Biochemist: The target is a bacterial histidine triad (HIT) protein: MELHPQLAADCHELGRWPEGTLLLHKNAAVRWFILVPDTDATDLLDALPALQQNLLARCTAISKVLKEDLSYPKVNFGAIGNVVPQLHLHVIGRHQNDPCWPAPVWGHLQESREYEAAEVEGLKELFASRHRLLVDR

The starting minibinder is: MTESDREAFADLIARALRVVSDDHDPGEMEEVLEEFEEFVRRRGDAGFSARDRRVLDAQMRLLRRYRDAQ

Folding the sequences together gives this model.
Amino acid sequence: MELHPQLAADCHELGRWPEGTLLLHKNAAVRWFILVPDTDATDLLDALPALQQNLLARCTAISKVLKEDLSYPKVNFGAIGNVVPQLHLHVIGRHQNDPCWPAPVWGHLQESREYEAAEVEGLKELFASRHRLLVDR
Amino acid sequence: MTESDREAFADLIARALRVVSDDHDPGEMEEVLEEFEEFVRRRGDAGFSARDRRVLDAQMRLLRRYRDAQ
């Protein structure tokens, strides 16, 4: 299944799981992961129960990287989809000093920062090593 | 790399990502860089695939750049 153009424009692709594609939002001011499931469903709650469970297990893996490897004390989780209808699940590391705490990142993130290529490569390797993400060479 | 080495490598990457994401002191960046260098030295070149070596080198170059910019 092809990635929606807006998600492709806004994100680095980190790799794939059988359930879908893991993306990193390009704005490095917040650690913002996006899981794009391989499904025609546009809302998570309409997906088959087995898919829902597998997606939540992957989102839990993302949360573990955020909390255990990257030391974020809080994770935000959500699915909106009003502009980009392709189902995509946000898993976002938060802390009291991030640019928009306590507001959600949507509509409140004014600061922008770019990732270095080596940072993106490190994140790919971290997910590959810890959670079996399939990464491109 | 062995499974133990793969785990150590992932731990070093996680630590590097933490220190470059925040405004950390140069001493911490130097400490992480020294640990990467020792990790490579202990295993020698034969212990790494070409890909693993490229990832290691990229992390060390990033850390050196941030340290030198402090």

Structural biologist: All structures and effects of sequence changes here are computed predictions, not measurements.

Biochemist: How is binding affected by R6->H, F9->Y and L17->M in the binder?

Structural biologist: Very negatively, the prediction says, so the starting design stays. Originally R6 and F9 meet the target's E125, and L17 nestles against its L70, E119 and L123. The variant has no reliable placement, and no single change can be blamed.

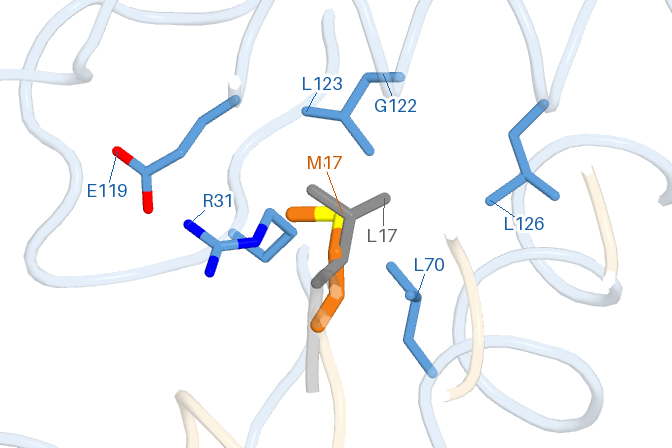
L17->M near target L70, E119 and L123, with the old side chain gray, the new orange and target residues blue. Here and below, any dashes link polar atoms that lie close in one sampled model; the text follows the consensus of the predictions, so the two can differ.

Biochemist: Is the variant with R18->T and D22->R better, worse or the same?

Structural biologist: Better in the model, and it becomes the current lead. T18 gives up a hydrogen bond to the target's D69 backbone. But where D22 had no stable partner, R22 bonds to the backbone of target L70 and S71 and lies against Y72 and H95. Arginine's reach and hydrogen-bond donors plausibly suit this loop-rich patch. Binder S21 also gains a bond to target R31.

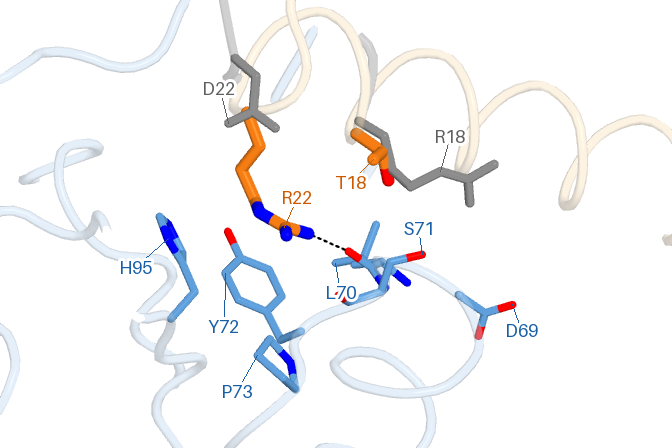
D22->R and R18->T beside target D69, L70, S71, Y72 and H95.

Biochemist: How do E7->H, A10->E, D52->E and Y66->N alter the interaction?

Structural biologist: It is predicted to weaken. Positions 7 and 52 lose salt bridges to target R130 and R137, as does binder R51 to target E121. New bonds from E10 to target S129 and R130, and from N66 to target E116, apparently don't compensate.

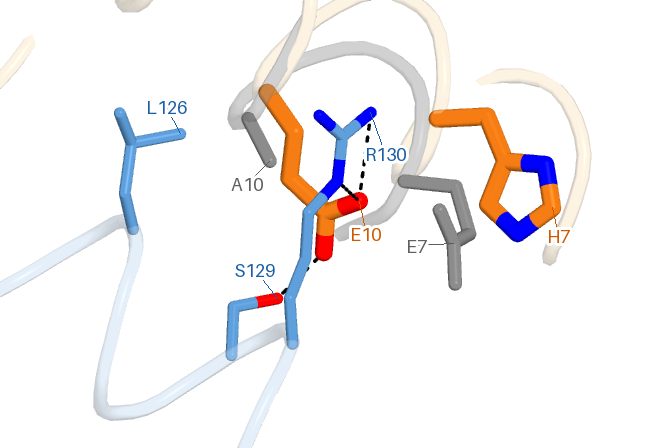
A10->E and E7->H near target L126, S129 and R130.

Biochemist: What do E7->D, A10->L and V55->L do to binding?

Structural biologist: They improve predicted binding, and all carry forward. D7 keeps the salt bridge to target R130 and adds a backbone hydrogen bond. L10 lies along the target's E125, L126, S129 and R130, a surface alanine only grazed, while L55 newly reaches its E121 and E125. The credit may be shared.

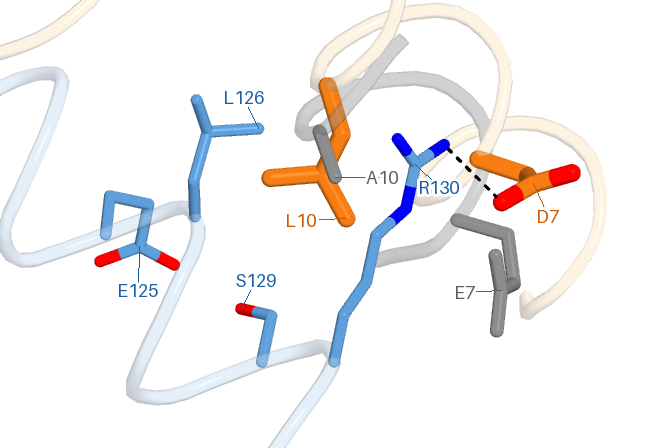
A10->L and E7->D with target E125, L126, S129 and R130.

Biochemist: How does a variant with A14->K, L17->F and V20->N compare with the current lead?

Structural biologist: Far worse, with no dependable modelled complex. In the lead, A14 sits against target D69 and L126, L17 against L70, E119 and L123, and V20 against E119. Bulkier residues at 14 and 17 may crowd that close fit.

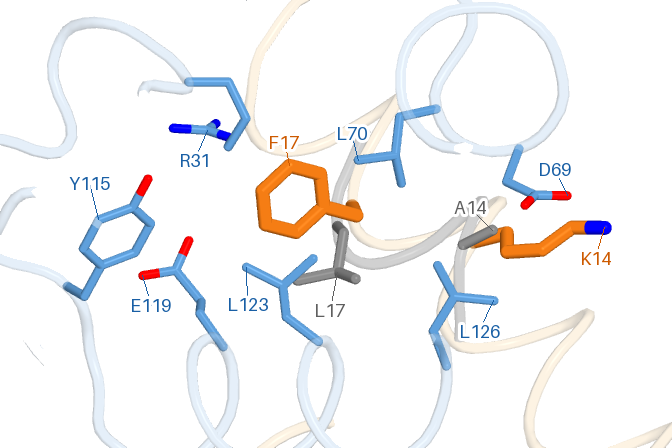
L17->F and A14->K among target D69, L70, L123 and L126.

Biochemist: State how R6->D, I13->M and R22->G alter the interaction.

Structural biologist: It is greatly diminished in the prediction. D6 loses the salt bridge to target E125, and G22 has no side chain to reach the target's L70, S71, Y72 or H95. M13 still meets target G122 and E125, though no longer L126, so the missing arginines seem the likelier cause.

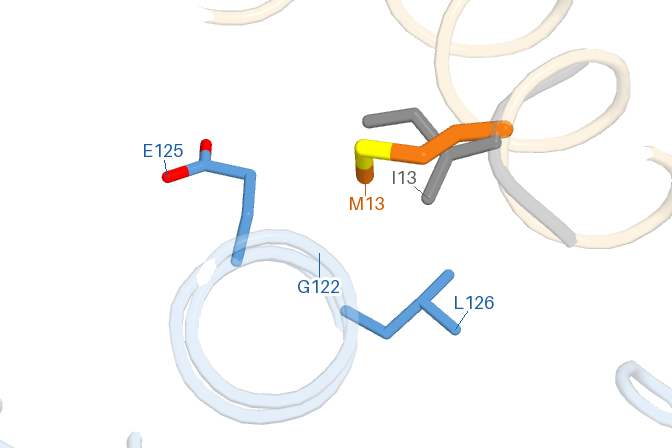
I13->M beside target G122, E125 and L126.

Biochemist: How is binding affected by I13->N, A14->Q and V20->I?

Structural biologist: Very negatively, by prediction, and the binder's position becomes uncertain. I13 normally covers target G122, E125 and L126, with A14 alongside and V20 on target E119. Polar amides at 13 and 14 may be costly to bury there.

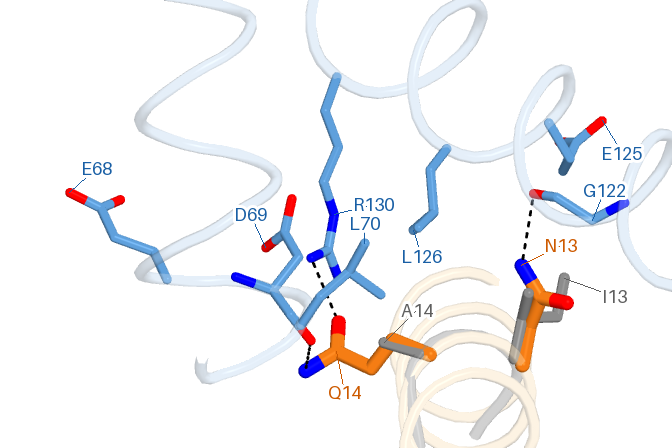
A14->Q and I13->N near target D69, G122, E125 and L126.

Biochemist: Is L10->W with I13->H and T18->W better, worse or the same?

Structural biologist: Far worse as computed, without a trustworthy placement. L10 and I13 fit against the target helix around L126, while T18 only brushes target D69 and L70. Three rings on one helical face may be too bulky.

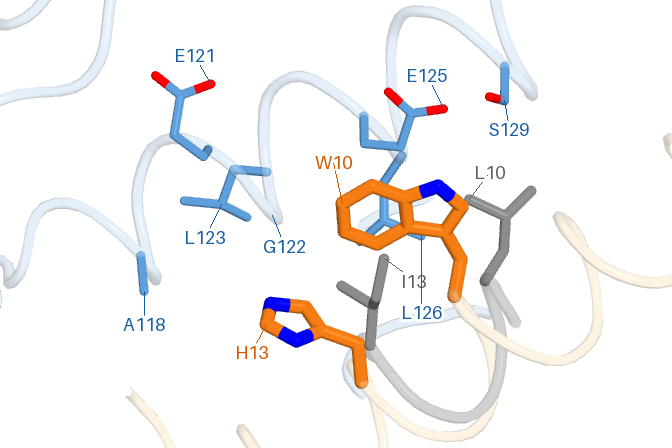
L10->W and I13->H, laid onto the earlier design's pose, near target G122, E125 and L126.

Biochemist: How do A16->T, S21->A and Q59->N alter the interaction?

Structural biologist: It is enhanced in the model, making this the current lead. Position 16 has no lasting contact either way, A21 loses the hydrogen bond to target R31, and N59 loses the one to the target's A118 backbone. The contacts don't explain the gain.

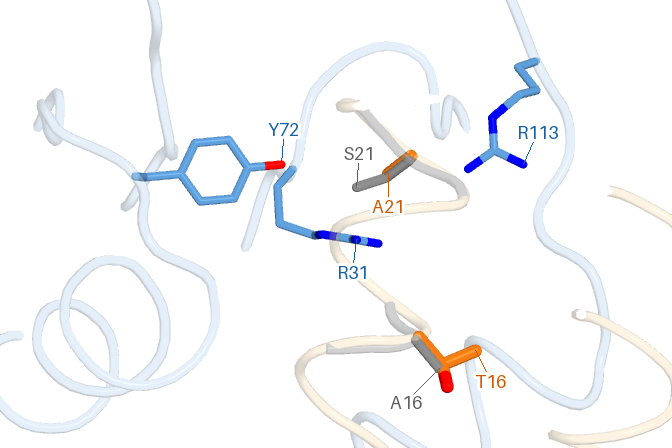
S21->A and A16->T with target R31, Y72 and R113.

Biochemist: How does binding respond to E3->D, V19->L, E30->Q and V40->A?

Structural biologist: Positively, in the prediction, and all four are kept. These positions in the binder's first and second helices make no steady contact with the target before or after, so any benefit is presumably indirect.

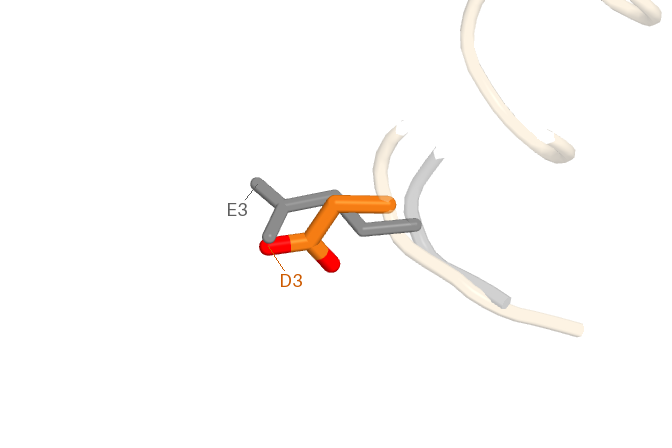
E3->D, with no target residue close enough to draw.

Biochemist: Where do L10->K and D11->Q stand against the current lead?

Structural biologist: Predicted binding is worse. K10 hydrogen-bonds to target S129 but puts a positive charge beside R130, where leucine was neutral. That target arginine also loses its salt bridge with position 11 and its backbone hydrogen bond with binder D7. A poorer charge match is a reasonable inference.

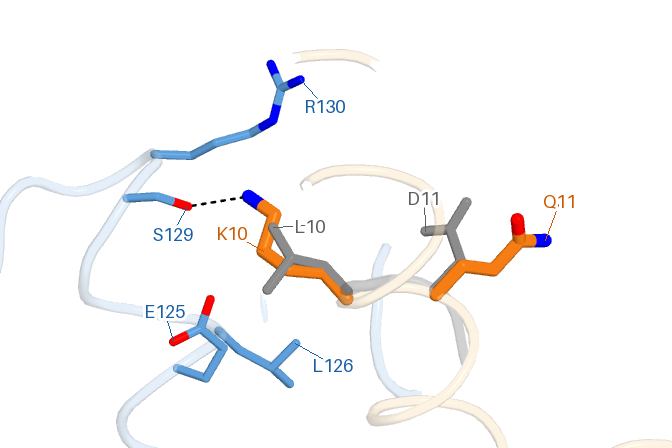
L10->K and D11->Q near target L126, S129 and R130.

Biochemist: State how D7->R, A14->N and R22->P alter the interaction.

Structural biologist: It is expected to fall sharply, and no clear binding arrangement emerges. R7 reverses a charge that paired with target R130, N14 enlarges a residue tucked against target D69 and L126, and proline cannot supply R22's hydrogen bonds. Any could contribute.

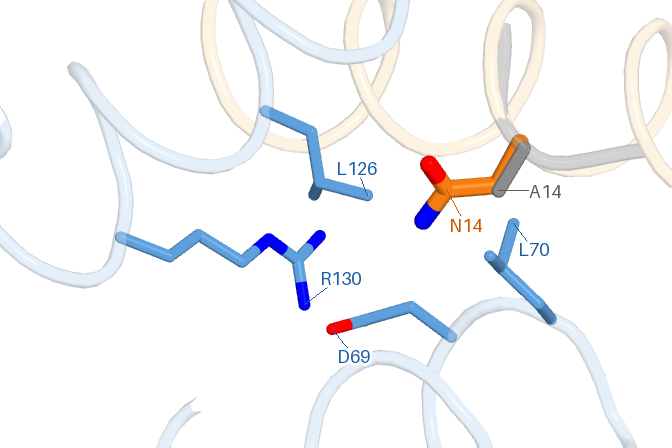
A14->N beside target D69, L70 and L126.

Biochemist: How is binding affected by D11->E, R22->L and R51->K?

Structural biologist: Negatively, as modelled. L22 still rests on target Y72 and H95, but its side chain cannot bond to the L70 and S71 backbone. E11 loses the bridge to target R130, and K51 keeps the bridge to target E125 but not E121. The lost polar contacts probably add up.

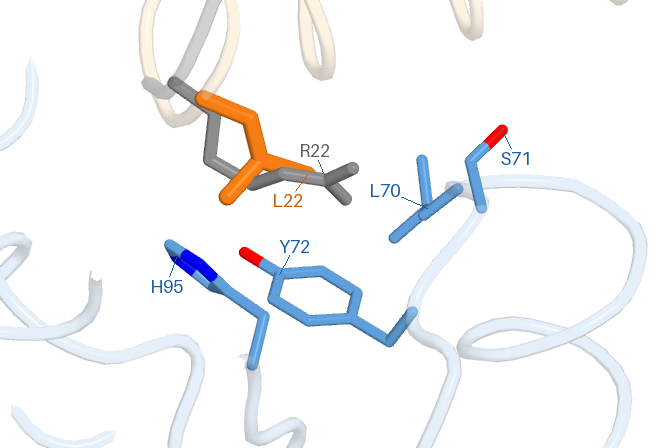
R22->L with target L70, S71, Y72 and H95.

Biochemist: Is the T18->K, L55->M and L62->Y variant better, worse or the same?

Structural biologist: Far worse in the prediction. K18 trades threonine's hydrogen bond to the target's L70 backbone, present in this lead, for contact with S71, and M55 loses target E121. Y62 extends beyond target E116 to touch A118 and hydrogen-bond to E119. The contacts don't readily explain so large a drop.

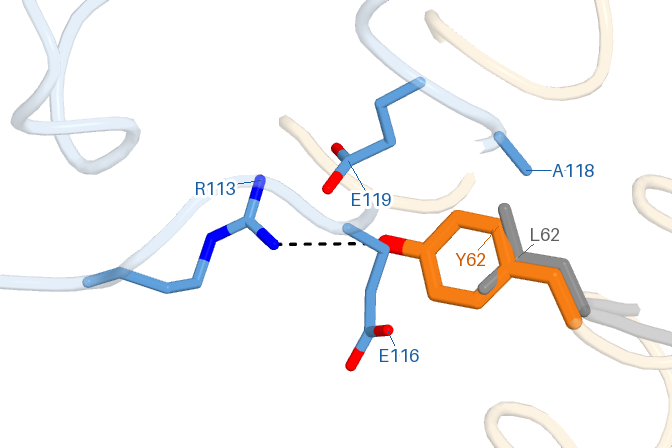
L62->Y near target E116, A118 and E119.

Biochemist: What happens to the interaction with R6->K, I13->P and L62->K?

Structural biologist: It is predicted to be much diminished, with no credible complex. The original residues meet target E125, G122 and E116, respectively. Proline may distort the binder's first helix where it crosses target G122, but its effect isn't isolated.

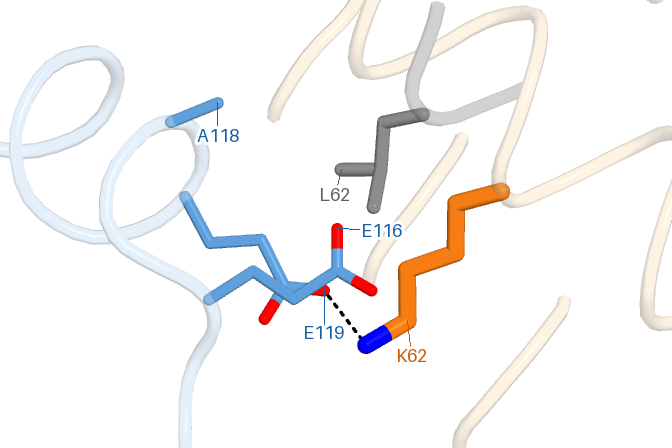
L62->K beside target E116, A118 and E119.

Biochemist: How is binding affected by A14->M, L17->V, R22->L and L62->A?

Structural biologist: Very negatively in the model, which cannot settle on a placement. M14 may crowd target D69 and L126, while shorter V17 and A62 may fall short of target L123 and E116. L22 again lacks arginine's hydrogen-bond donors.

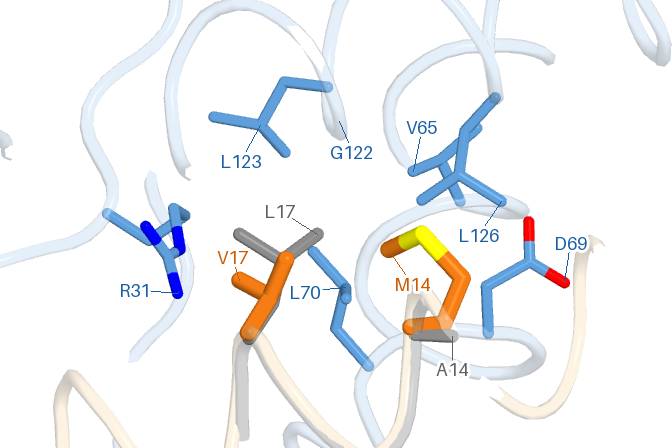
L17->V and A14->M, overlaid on the earlier design's pose, near target D69, L70, L123 and L126.

Biochemist: How does L10->F with L17->N and L55->V compare with the current lead?

Structural biologist: Its computed binding is far worse. F10 loses target L126 and R130, V55 only skims target E125, and binder R6 loses its salt bridge. N17 hydrogen-bonds to target R31 and the E119 backbone, but sets a polar group against that chain's L70 and L123, which probably prefer leucine.

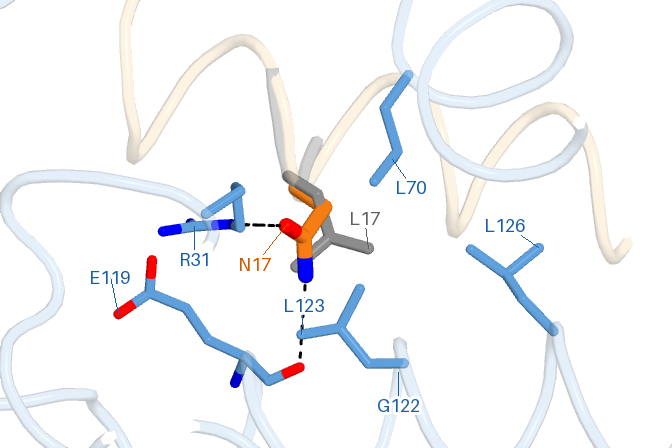
L17->N among target R31, L70, E119 and L123.

Biochemist: State how T2->N and L10->A alter the interaction.

Structural biologist: They leave it about the same in the prediction, so the lead stays. Position 2 has no stable contact either way. A10 keeps only target R130, while binder R6 and I13 pick up target S129 and E125. Neighbours may compensate, so leucine's broad contact appears dispensable here.

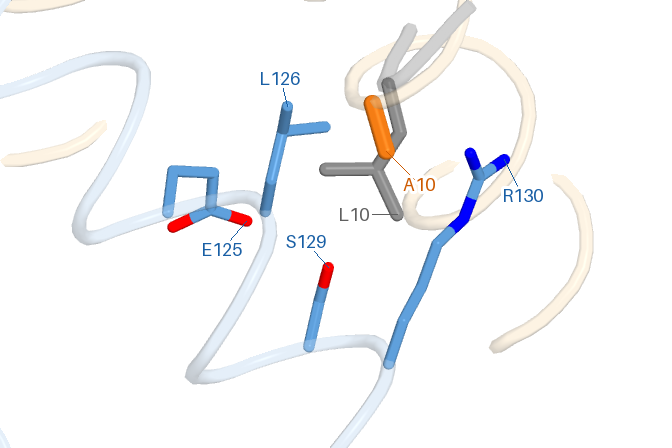
L10->A with target E125, L126, S129 and R130.

Biochemist: How is binding affected by D7->E, L10->A, D11->E and R22->Q?

Structural biologist: Very negatively, as predicted. E7, A10 and E11 scarcely reach target R130, and both salt bridges vanish. Q22 retains target L70, Y72 and H95 but loses the bond to S71. Since L10->A was tolerated before, the other changes are the likelier cause.

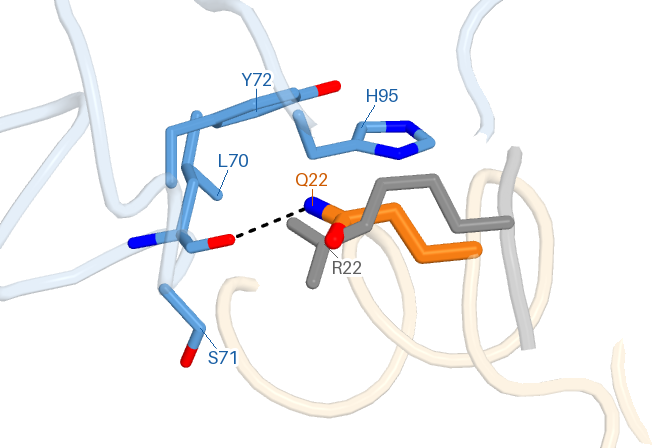
R22->Q beside target L70, S71, Y72 and H95.

Biochemist: Which design is best overall?

Structural biologist: The lead carrying E3->D, E7->D, A10->L, A16->T, R18->T, V19->L, S21->A, D22->R, E30->Q, V40->A, V55->L and Q59->N, predicted to bind far better than the start: MTDSDRDAFLDLIARTLTLVARDHDPGEMQEVLEEFEEFARRRGDAGFSARDRRLLDANMRLLRRYRDAQ

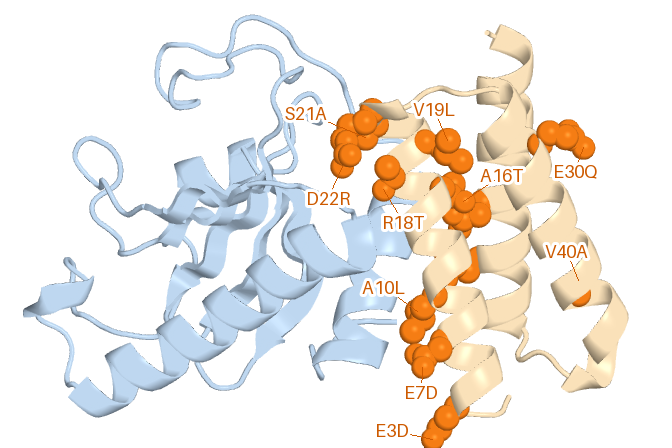
The final complex, with the target pale blue, the binder pale orange and side chains that differ from the start as orange spheres.

Biochemist: What does this target want from a binder?

Structural biologist: The predictions favor a closely fitting nonpolar face on the first helix: I13, a small A14, L17 and V20, set against target L70, E119, G122, L123 and L126. Around it, they favor aspartates at 7 and 11 for target R130, R6 and R51 for the target's acidic E125 and E121 patch, and arginine at 22 to bond to the target's L70 and S71 backbone while lying on Y72 and H95. Position 10 accepts leucine or alanine. On the third helix, L55 covers target E121 and E125, and L62, R65 and Y66 meet target E116.

They disfavor bulky, polar or helix-breaking replacements in the nonpolar face, positive charge near target R130, and giving up the binder's R22. Because the changes came in groups, each single-position preference remains an inference.